Researcher: A tryptophan in a loop, with an acidic residue on either side, marks this site on a BrnT family toxin from Pseudomonadota. The binder is a nanobody, and numbering runs sequentially along each chain.

The target sequence is: MEISFDPAKSERNVRERGLPFTMAREFEWDSAVIEEDVRVDYGERRYCAFGYIAVRLFALVFTPRAGKIHVISLRKANSREVKRYAET

The starting nanobody is: QVQLVESGGGLVQSGDSLRLSCTASGRTISFHLMGWYRQAPGKRRELVADIFIGGTTYYADSVKGRFTISRDNTKDTVYLQMNSLKPEDTAVYYCNASDFSRGLDYWGKGTQVTVSS

A model of the two together, with the target as the first chain:
């Protein structure tokens, strides 16, 4: 496993969105667009990456930890974000 | 096989500037994240700044406005411009580079920065 996460947050995300954080293992980093998440923060830096998992674009909120990704949030990108990603 | 080589450390006076460089050598690997950490004697290693391959940056609060991180992807090199140095900035500075797709994480041996009052 190359990722970490709070299991309780992953379970909540499954209930609310149908998206287990384990999906982030297949996130395509080489084509990802990275933005800093300006919603500060309880002591750790956060980034938002837009990238593909299979054929669909996702928004992944994470913090880097010693070459690993700690997943904070995962959702599908909305149509505006898909358009902005395509213009990048 | 990849080695990170830091340079640019030294002894300077309070208020001076220094520019650190870190170059990846060996087989070229695209790094999603490169950055600088520091460790003063008796203290835990702390993040100073990092920069993603696309240019997005992060700075620790203690260095915001004084330090600037940049990278040259054609040279596999990351830089840290350190302005308005303070004695509290005295530490060994380490370069770090990560490839998230392959789970690879590399560290340099460090370069000493000493800021006298």
């Amino acid at each position: 496993m190359e990722i970490s996460f709070d299991p309780a947050k992953s379970e909540r995300n499954v209930r609310e969105r149908g998206l287990p954080f384990t999906m982030a293992r297949e996130f395509e980093w080489d084509s990802a667009v990275i933005e800093e998440d300006v919603r500060v923060d309880y002591g750790e830096r956060r980034y938002c990456a837009f990238g593909y998992i299979a054929v669909r674009l996702f928004a992944l909120v994470f913090t880097p930890r010693a070459g690993k990704i700690h997943v904070i949030s995962l959702r599908k990108a909305n149509s505006r974000e898909v358009k902005r990603y395509a213009e990048t | 096989q990849v080695q990170l080589v830091e340079s640019g450390g030294g002894l300077v006076q309070s208020g001076d500037s220094l520019r650190l460089s870190c170059t990846a050598s060996g087989r070229t690997i695209s790094f999603h994240l490169m950055g600088w950490y520091r460790q003063a004697p008796g203290k835990r290693r702390e993040l100073v700044a990092d920069i993603f391959i696309g240019g997005t940056t992060y700075y620790a609060d203690s260095v915001k406005g004084r330090f600037t991180i940049s990278r040259d992807n054609t040279k596999d090199t990351v830089y840290l411009q350190m302005n308005s140095l303070k004695p509290e900035d005295t530490a060994v500075y380490y370069c770090n580079a990560s490839d998230f797709s392959r789970g690879l994480d590399y560290w340099g041996k460090g370069t000493q920065v000493t800021v006298s009052s």

How do they meet?

Modeller: The structures and binding outcomes here are all computed predictions, not measurements. The binder's H32 in CDR1 and F100 in CDR3 rest on that tryptophan, the target's W29. In CDR2, F52 covers the target's I34, Y47 and F62, while D50 forms a salt bridge with its R45. Each candidate is compared with the current lead, initially this design.

Researcher: What does D105N do in CDR3?

Modeller: It is favored by the calculation and becomes the current lead. The aspartate lies against the target's A66 and G67, the asparagine against G67 only. Shedding a charge may suit this uncharged stretch of loop.

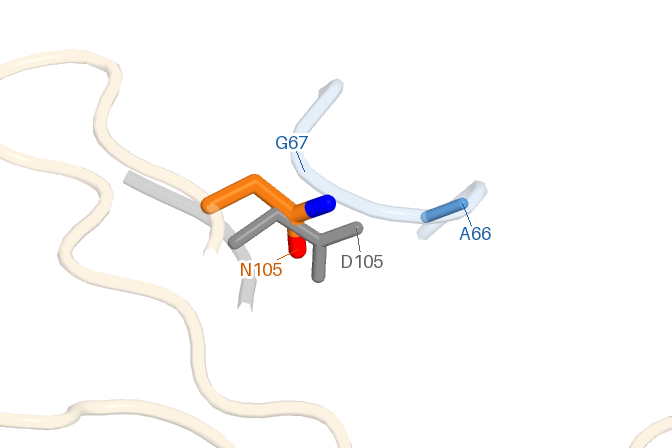
D105N beside the target's A66 and G67, with the old side chain gray, the new one orange and target residues blue. Each close-up shows one of several predicted models, with close polar atoms joined by dashes; the text follows the consensus of the predictions, so the two can differ.

Researcher: And S101D, also in CDR3?

Modeller: It is strongly disfavored. The serine hydrogen-bonds to the target's D30, whereas the variant has no reliable pose. Charge repulsion is conceivable in this background, but there are no contacts to check.

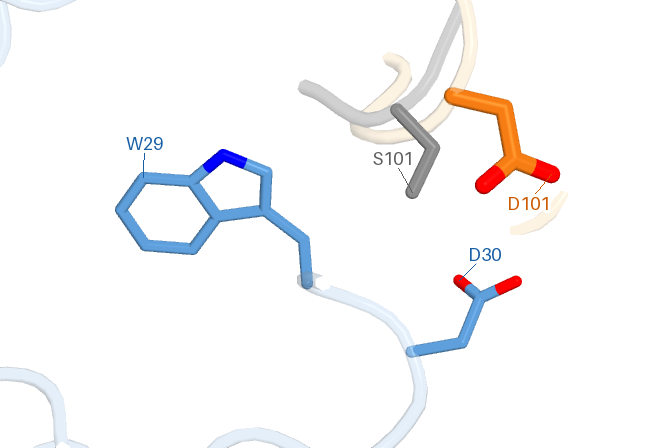
S101D overlaid on the current lead's pose, near the target's W29 and D30.

Researcher: What about S101Y/G103D?

Modeller: That candidate is much less likely to bind, by the model, which cannot place it with confidence. It replaces the serine that bonds to D30 and a CDR3 glycine with no consistent contact. Either substitution could be responsible.

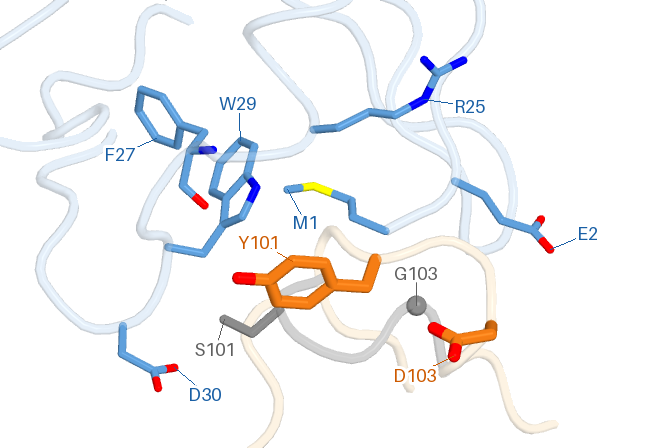
S101Y/G103D overlaid on the current lead's pose, with the target's M1, E2, W29 and D30.

Researcher: How does S101D/N105D fare?

Modeller: It is predicted to destabilize the complex greatly. The serine's bond to D30 and the asparagine's contact with G67 give way to an uncertain pose, so restoring D105 does not rescue D101.

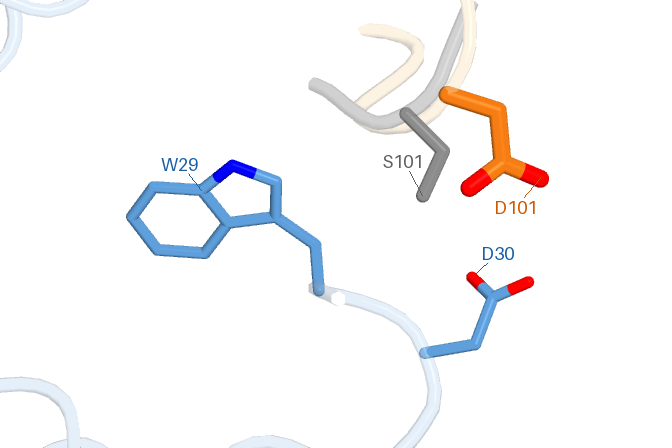
S101D from this pair, overlaid on the current lead's pose beside the target's W29 and D30.

Researcher: What happens with Y58L in CDR2?

Modeller: The calculation disfavors it. Leucine keeps the tyrosine's contact with the target's R45 and also touches Y47, but the binder's D50 loses its salt bridge to R45. That indirect loss may be the cost.

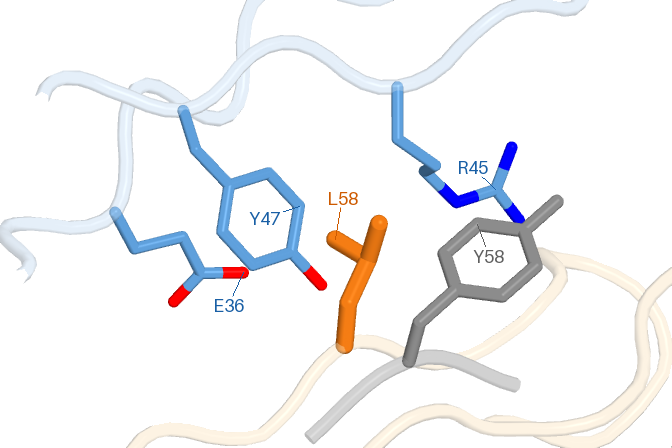
Y58L with the target's E36, R45 and Y47.

Researcher: And T56V/S101D?

Modeller: This pair is predicted to stabilize the complex and becomes the current lead. In CDR2, valine gives up threonine's hydrogen bond to the backbone of the target's I34 but stays against Y47. D101 now hydrogen-bonds to the backbone of W29 and D30, despite the like charge nearby. The binder's N105 gains a bond to G67's backbone, its H32 packs against D30, and its W107 reaches A66.

Since S101D alone is disfavored, valine makes the difference in this background, perhaps by letting the loops settle differently. Its effect without D101 is unknown.

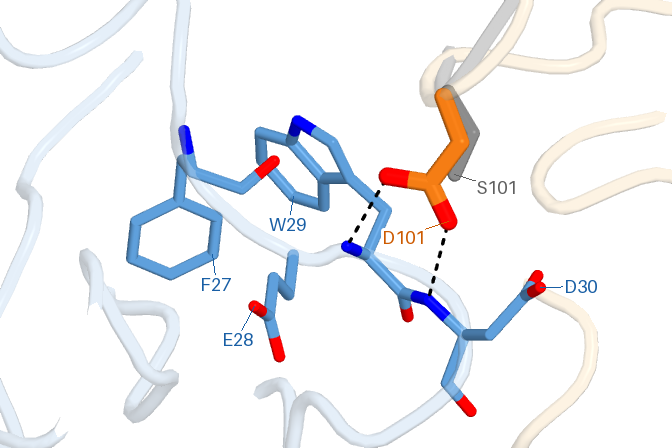
S101D beside the target's F27, E28, W29 and D30.

Researcher: What does S30R do in CDR1?

Modeller: It is predicted to be harmless, with no real gain, so the current lead stays. The serine has no regular partner, while arginine forms a salt bridge and a backbone hydrogen bond with the target's D30. The cost of ordering and dehydrating a long side chain may cancel the benefit.

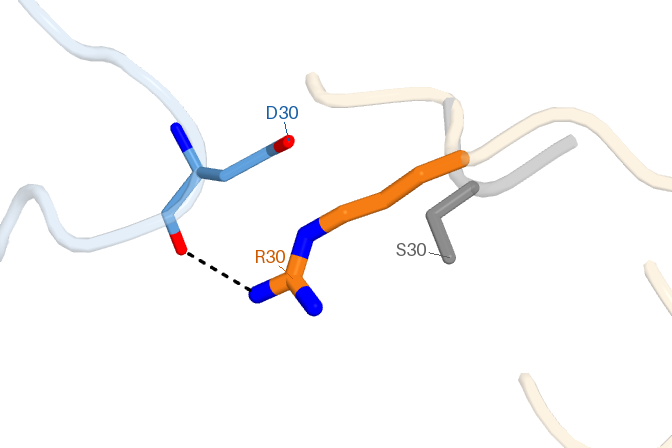
S30R and the target's D30.

Researcher: And H32T, in the same loop?

Modeller: The model makes it more likely to bind, and it is carried forward. Histidine lies on the target's W29 and D30 and hydrogen-bonds to D30, whereas threonine only grazes W29. Lost contacts do not explain a gain, though a smaller residue may leave CDR3 more room.

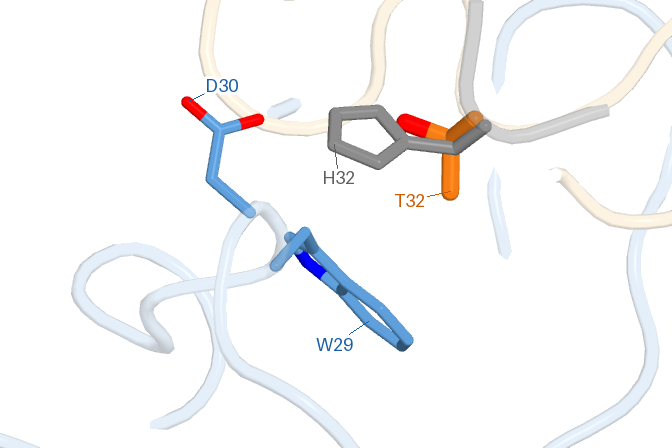
H32T beside the target's W29 and D30.

Researcher: What about G103E?

Modeller: It is predicted to be very harmful. The glycine just brushes the target's M1, and the glutamate variant has no dependable pose. Together with the earlier G103D candidate, this suggests that the loop needs glycine's flexibility or tolerates acid poorly here.

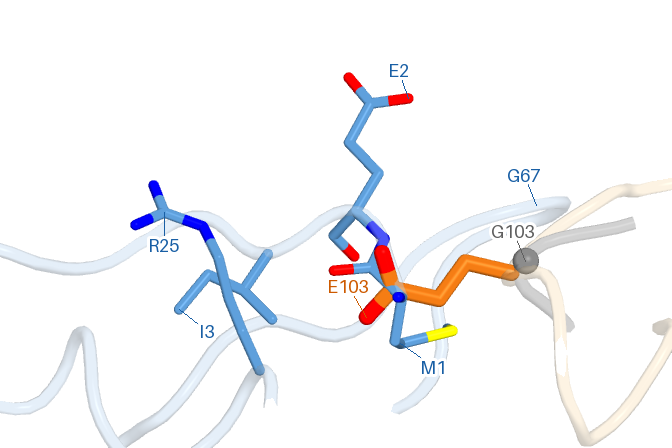
G103E overlaid on the current lead's pose, near the target's M1, E2 and R25.

Researcher: How does Y58W/F100L compare?

Modeller: The calculation strongly disfavors it. Tryptophan lies against R45 as tyrosine does. Leucine keeps the target's W29 and I69 and adds G67, but loses M1 and F62. The binder's D50 and V56 gain contacts without making up the deficit. Leucine may fill this hydrophobic patch less well, though the substitutions cannot be separated.

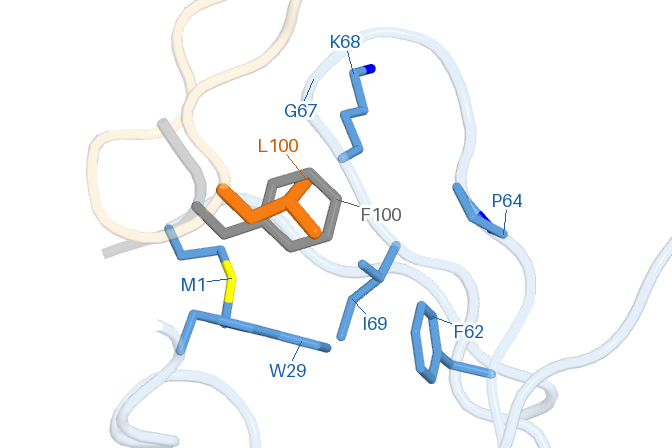
F100L among the target's M1, W29, F62, G67 and I69.

Researcher: And Y58S/F100Y?

Modeller: The prediction is essentially unchanged, and the current lead stays. Serine still touches R45, and Y100 keeps M1, W29 and I69 while losing F62. The binder's F52 gains P64, and its S98 bonds to G67's backbone. A ring at 100 may be enough to preserve the fit, or opposing effects may cancel.

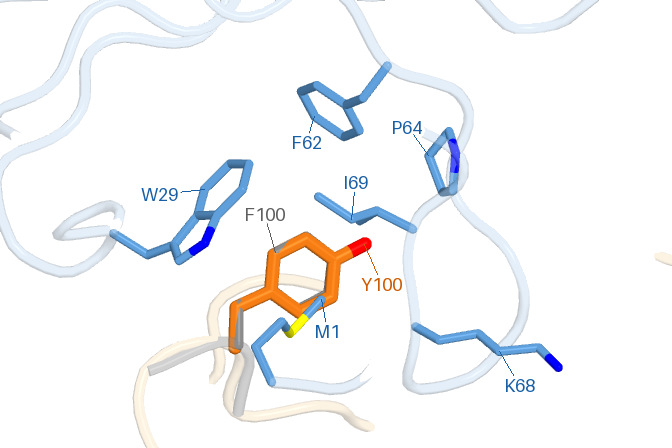
F100Y among the target's M1, W29, F62 and I69.

Researcher: What does D50E/I53R do in CDR2?

Modeller: It is predicted to be helpful and becomes the current lead. The longer glutamate keeps the salt bridge to R45, packs against R45 and Y47, and hydrogen-bonds to Y47. Arginine replaces an isoleucine with no lasting contact and pairs with the target's D30. The binder's R102 also pairs with D30, and V56 reaches E35 and E36. This candidate alone cannot divide the credit.

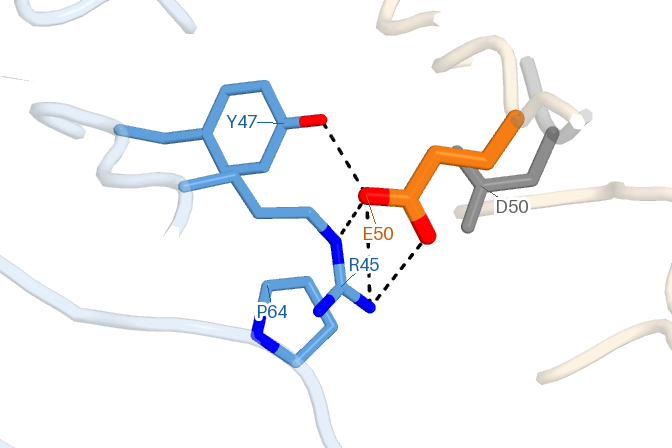
D50E with the target's R45, Y47 and P64.

Researcher: And E50I/Y58E?

Modeller: Binding is much less likely, by the model. Isoleucine loses the salt bridge and hydrogen bond, only skimming Y47 and P64. E58 touches R45 and bonds to Y47 but forms no replacement salt bridge. The binder's L47 leaves R45, and its K64 comes close to that like charge. Moving the acid apparently does not preserve its role, although losing Y58 may contribute.

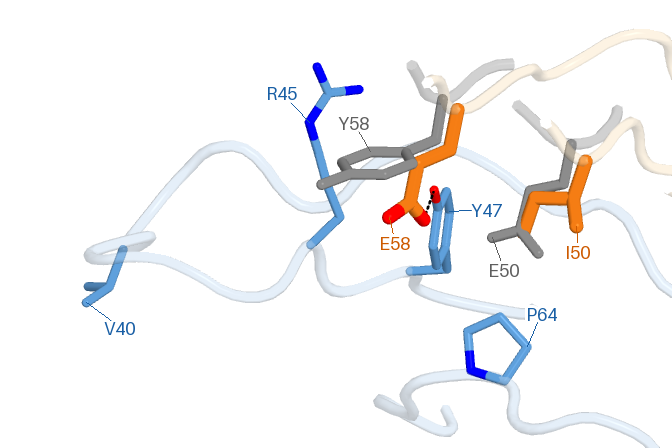
E50I/Y58E with the target's V40, R45, Y47 and P64.

Researcher: What about L33I/D101V?

Modeller: The pair is predicted to destabilize the complex. In CDR1, isoleucine touches the target's P64 just as leucine does. Valine stays against W29 and D30 but cannot make aspartate's hydrogen bonds to their backbone, and R102 loses its salt bridge. Those losses may outweigh the relief from repulsion, though L33I could share the cost.

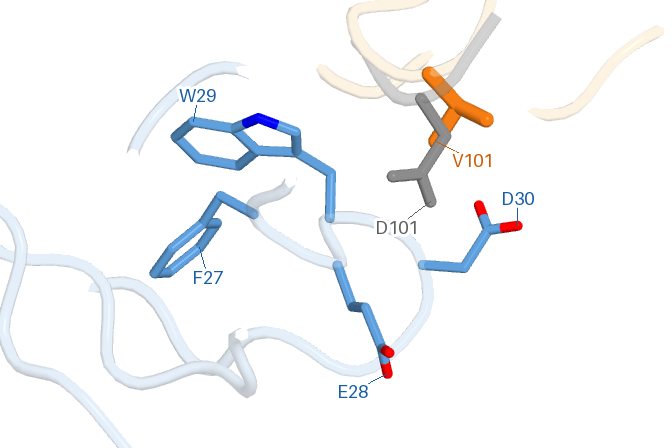
D101V beside the target's E28, W29 and D30.

Researcher: How does Y58S/N96G fare?

Modeller: It is heavily disfavored. Serine trades the tyrosine's R45 contact for a hydrogen bond to Y47, and glycine loses a faint contact with A66 at the base of CDR3. Y58S appears in a neutral pair earlier, so glycine may be loosening the loop, but the partner substitution and background both differ.

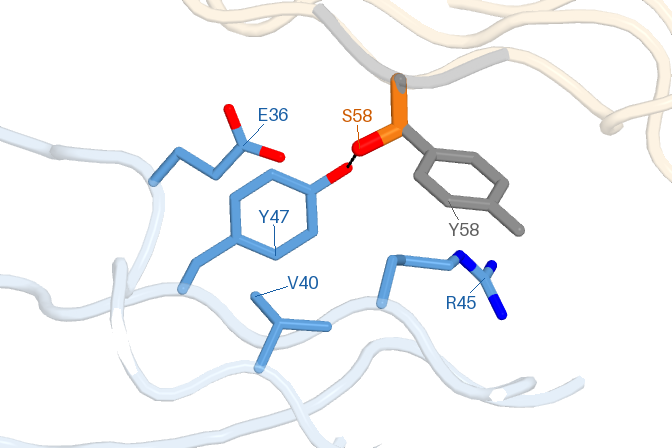
Y58S with the target's E36, V40, R45 and Y47.

Researcher: And R53Y?

Modeller: The calculation sees little difference, so R53 stays. Tyrosine gives up the salt bridge to D30 and finds no stable contact. That bridge therefore looks dispensable, which points toward E50 as the source of the D50E/I53R gain.

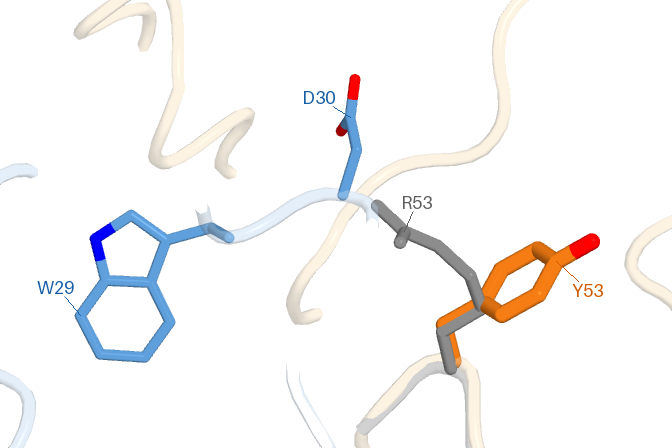
R53Y near the target's W29 and D30.

Researcher: What does F52Y do?

Modeller: A large destabilization is predicted. Both rings touch the target's I34, Y47 and F62, while E50 loses its packing against Y47. The contacts hardly explain so large an effect, but a hydroxyl may be costly in this snug, nonpolar spot.

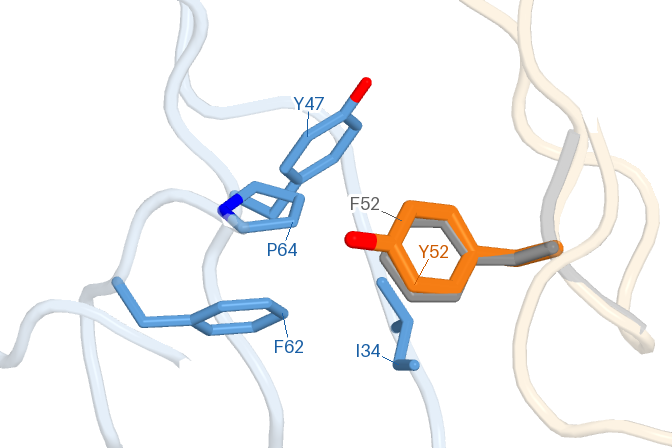
F52Y among the target's I34, Y47, F62 and P64.

Researcher: And R102D in CDR3?

Modeller: It is predicted to be harmful. Arginine's salt bridge to the target's D30 disappears, and aspartate finds no partner. With D99 and D101 already in this loop, the arginine plausibly offsets their charge near D30.

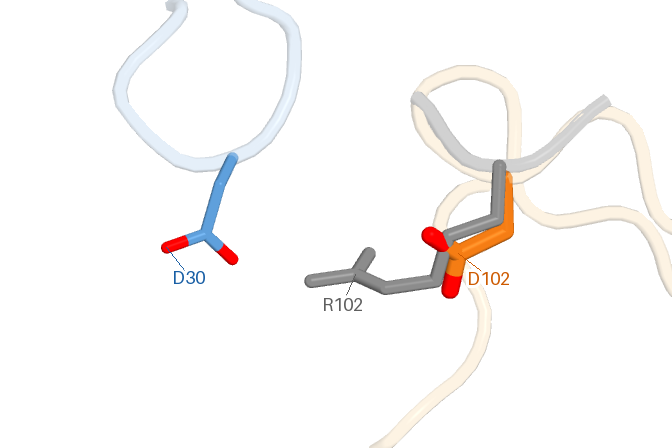
R102D and the target's D30.

Researcher: What about T32I?

Modeller: It is less likely to bind, by the model. Threonine has no persistent contact in the current lead, while isoleucine presses on W29. The binder's F100 shifts from M1 toward P64 and G67, D101 loses packing against D30, and R53 loses its bridge. As with histidine, extra bulk may displace better-placed neighbors.

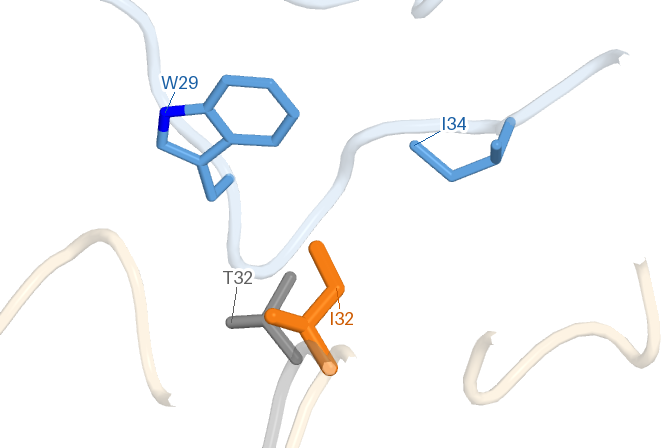
T32I beside the target's W29 and I34.

Researcher: Which design comes out best overall?

Modeller: The one carrying H32T/D50E/I53R/T56V/S101D/D105N. The calculation favors it far above the start and models its interface confidently.

Its sequence is: QVQLVESGGGLVQSGDSLRLSCTASGRTISFTLMGWYRQAPGKRRELVAEIFRGGVTYYADSVKGRFTISRDNTKDTVYLQMNSLKPEDTAVYYCNASDFDRGLNYWGKGTQVTVSS

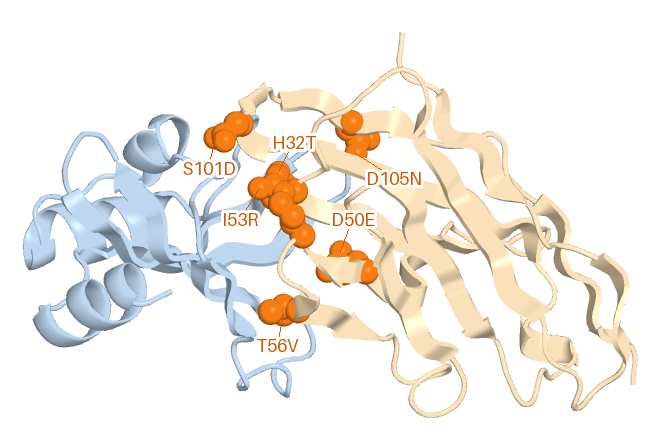
The final complex, with the target pale blue, the binder pale orange and side chains that differ from the start as orange spheres.

Researcher: What does this target want from a binder?

Modeller: The predictions favor aromatic rings on its hydrophobic patches: phenylalanine at binder position 52 against I34, Y47 and F62, and phenylalanine, or possibly tyrosine, at 100 against M1, W29 and I69. They favor an acid at 50, probably glutamate, to engage R45 and Y47, with Y58 alongside.

Around the target's W29 and D30, they favor a small threonine at 32, arginine at 102, and an aspartate at 101 that bonds to backbone, provided valine occupies 56. Neutral asparagine at 105 suits the G67 loop.

They argue against a hydroxyl on the ring at 52, bulk at 32, and acids at 102 or 103. Further salt bridges to D30 from binder positions 30 or 53 bring no clear predicted benefit.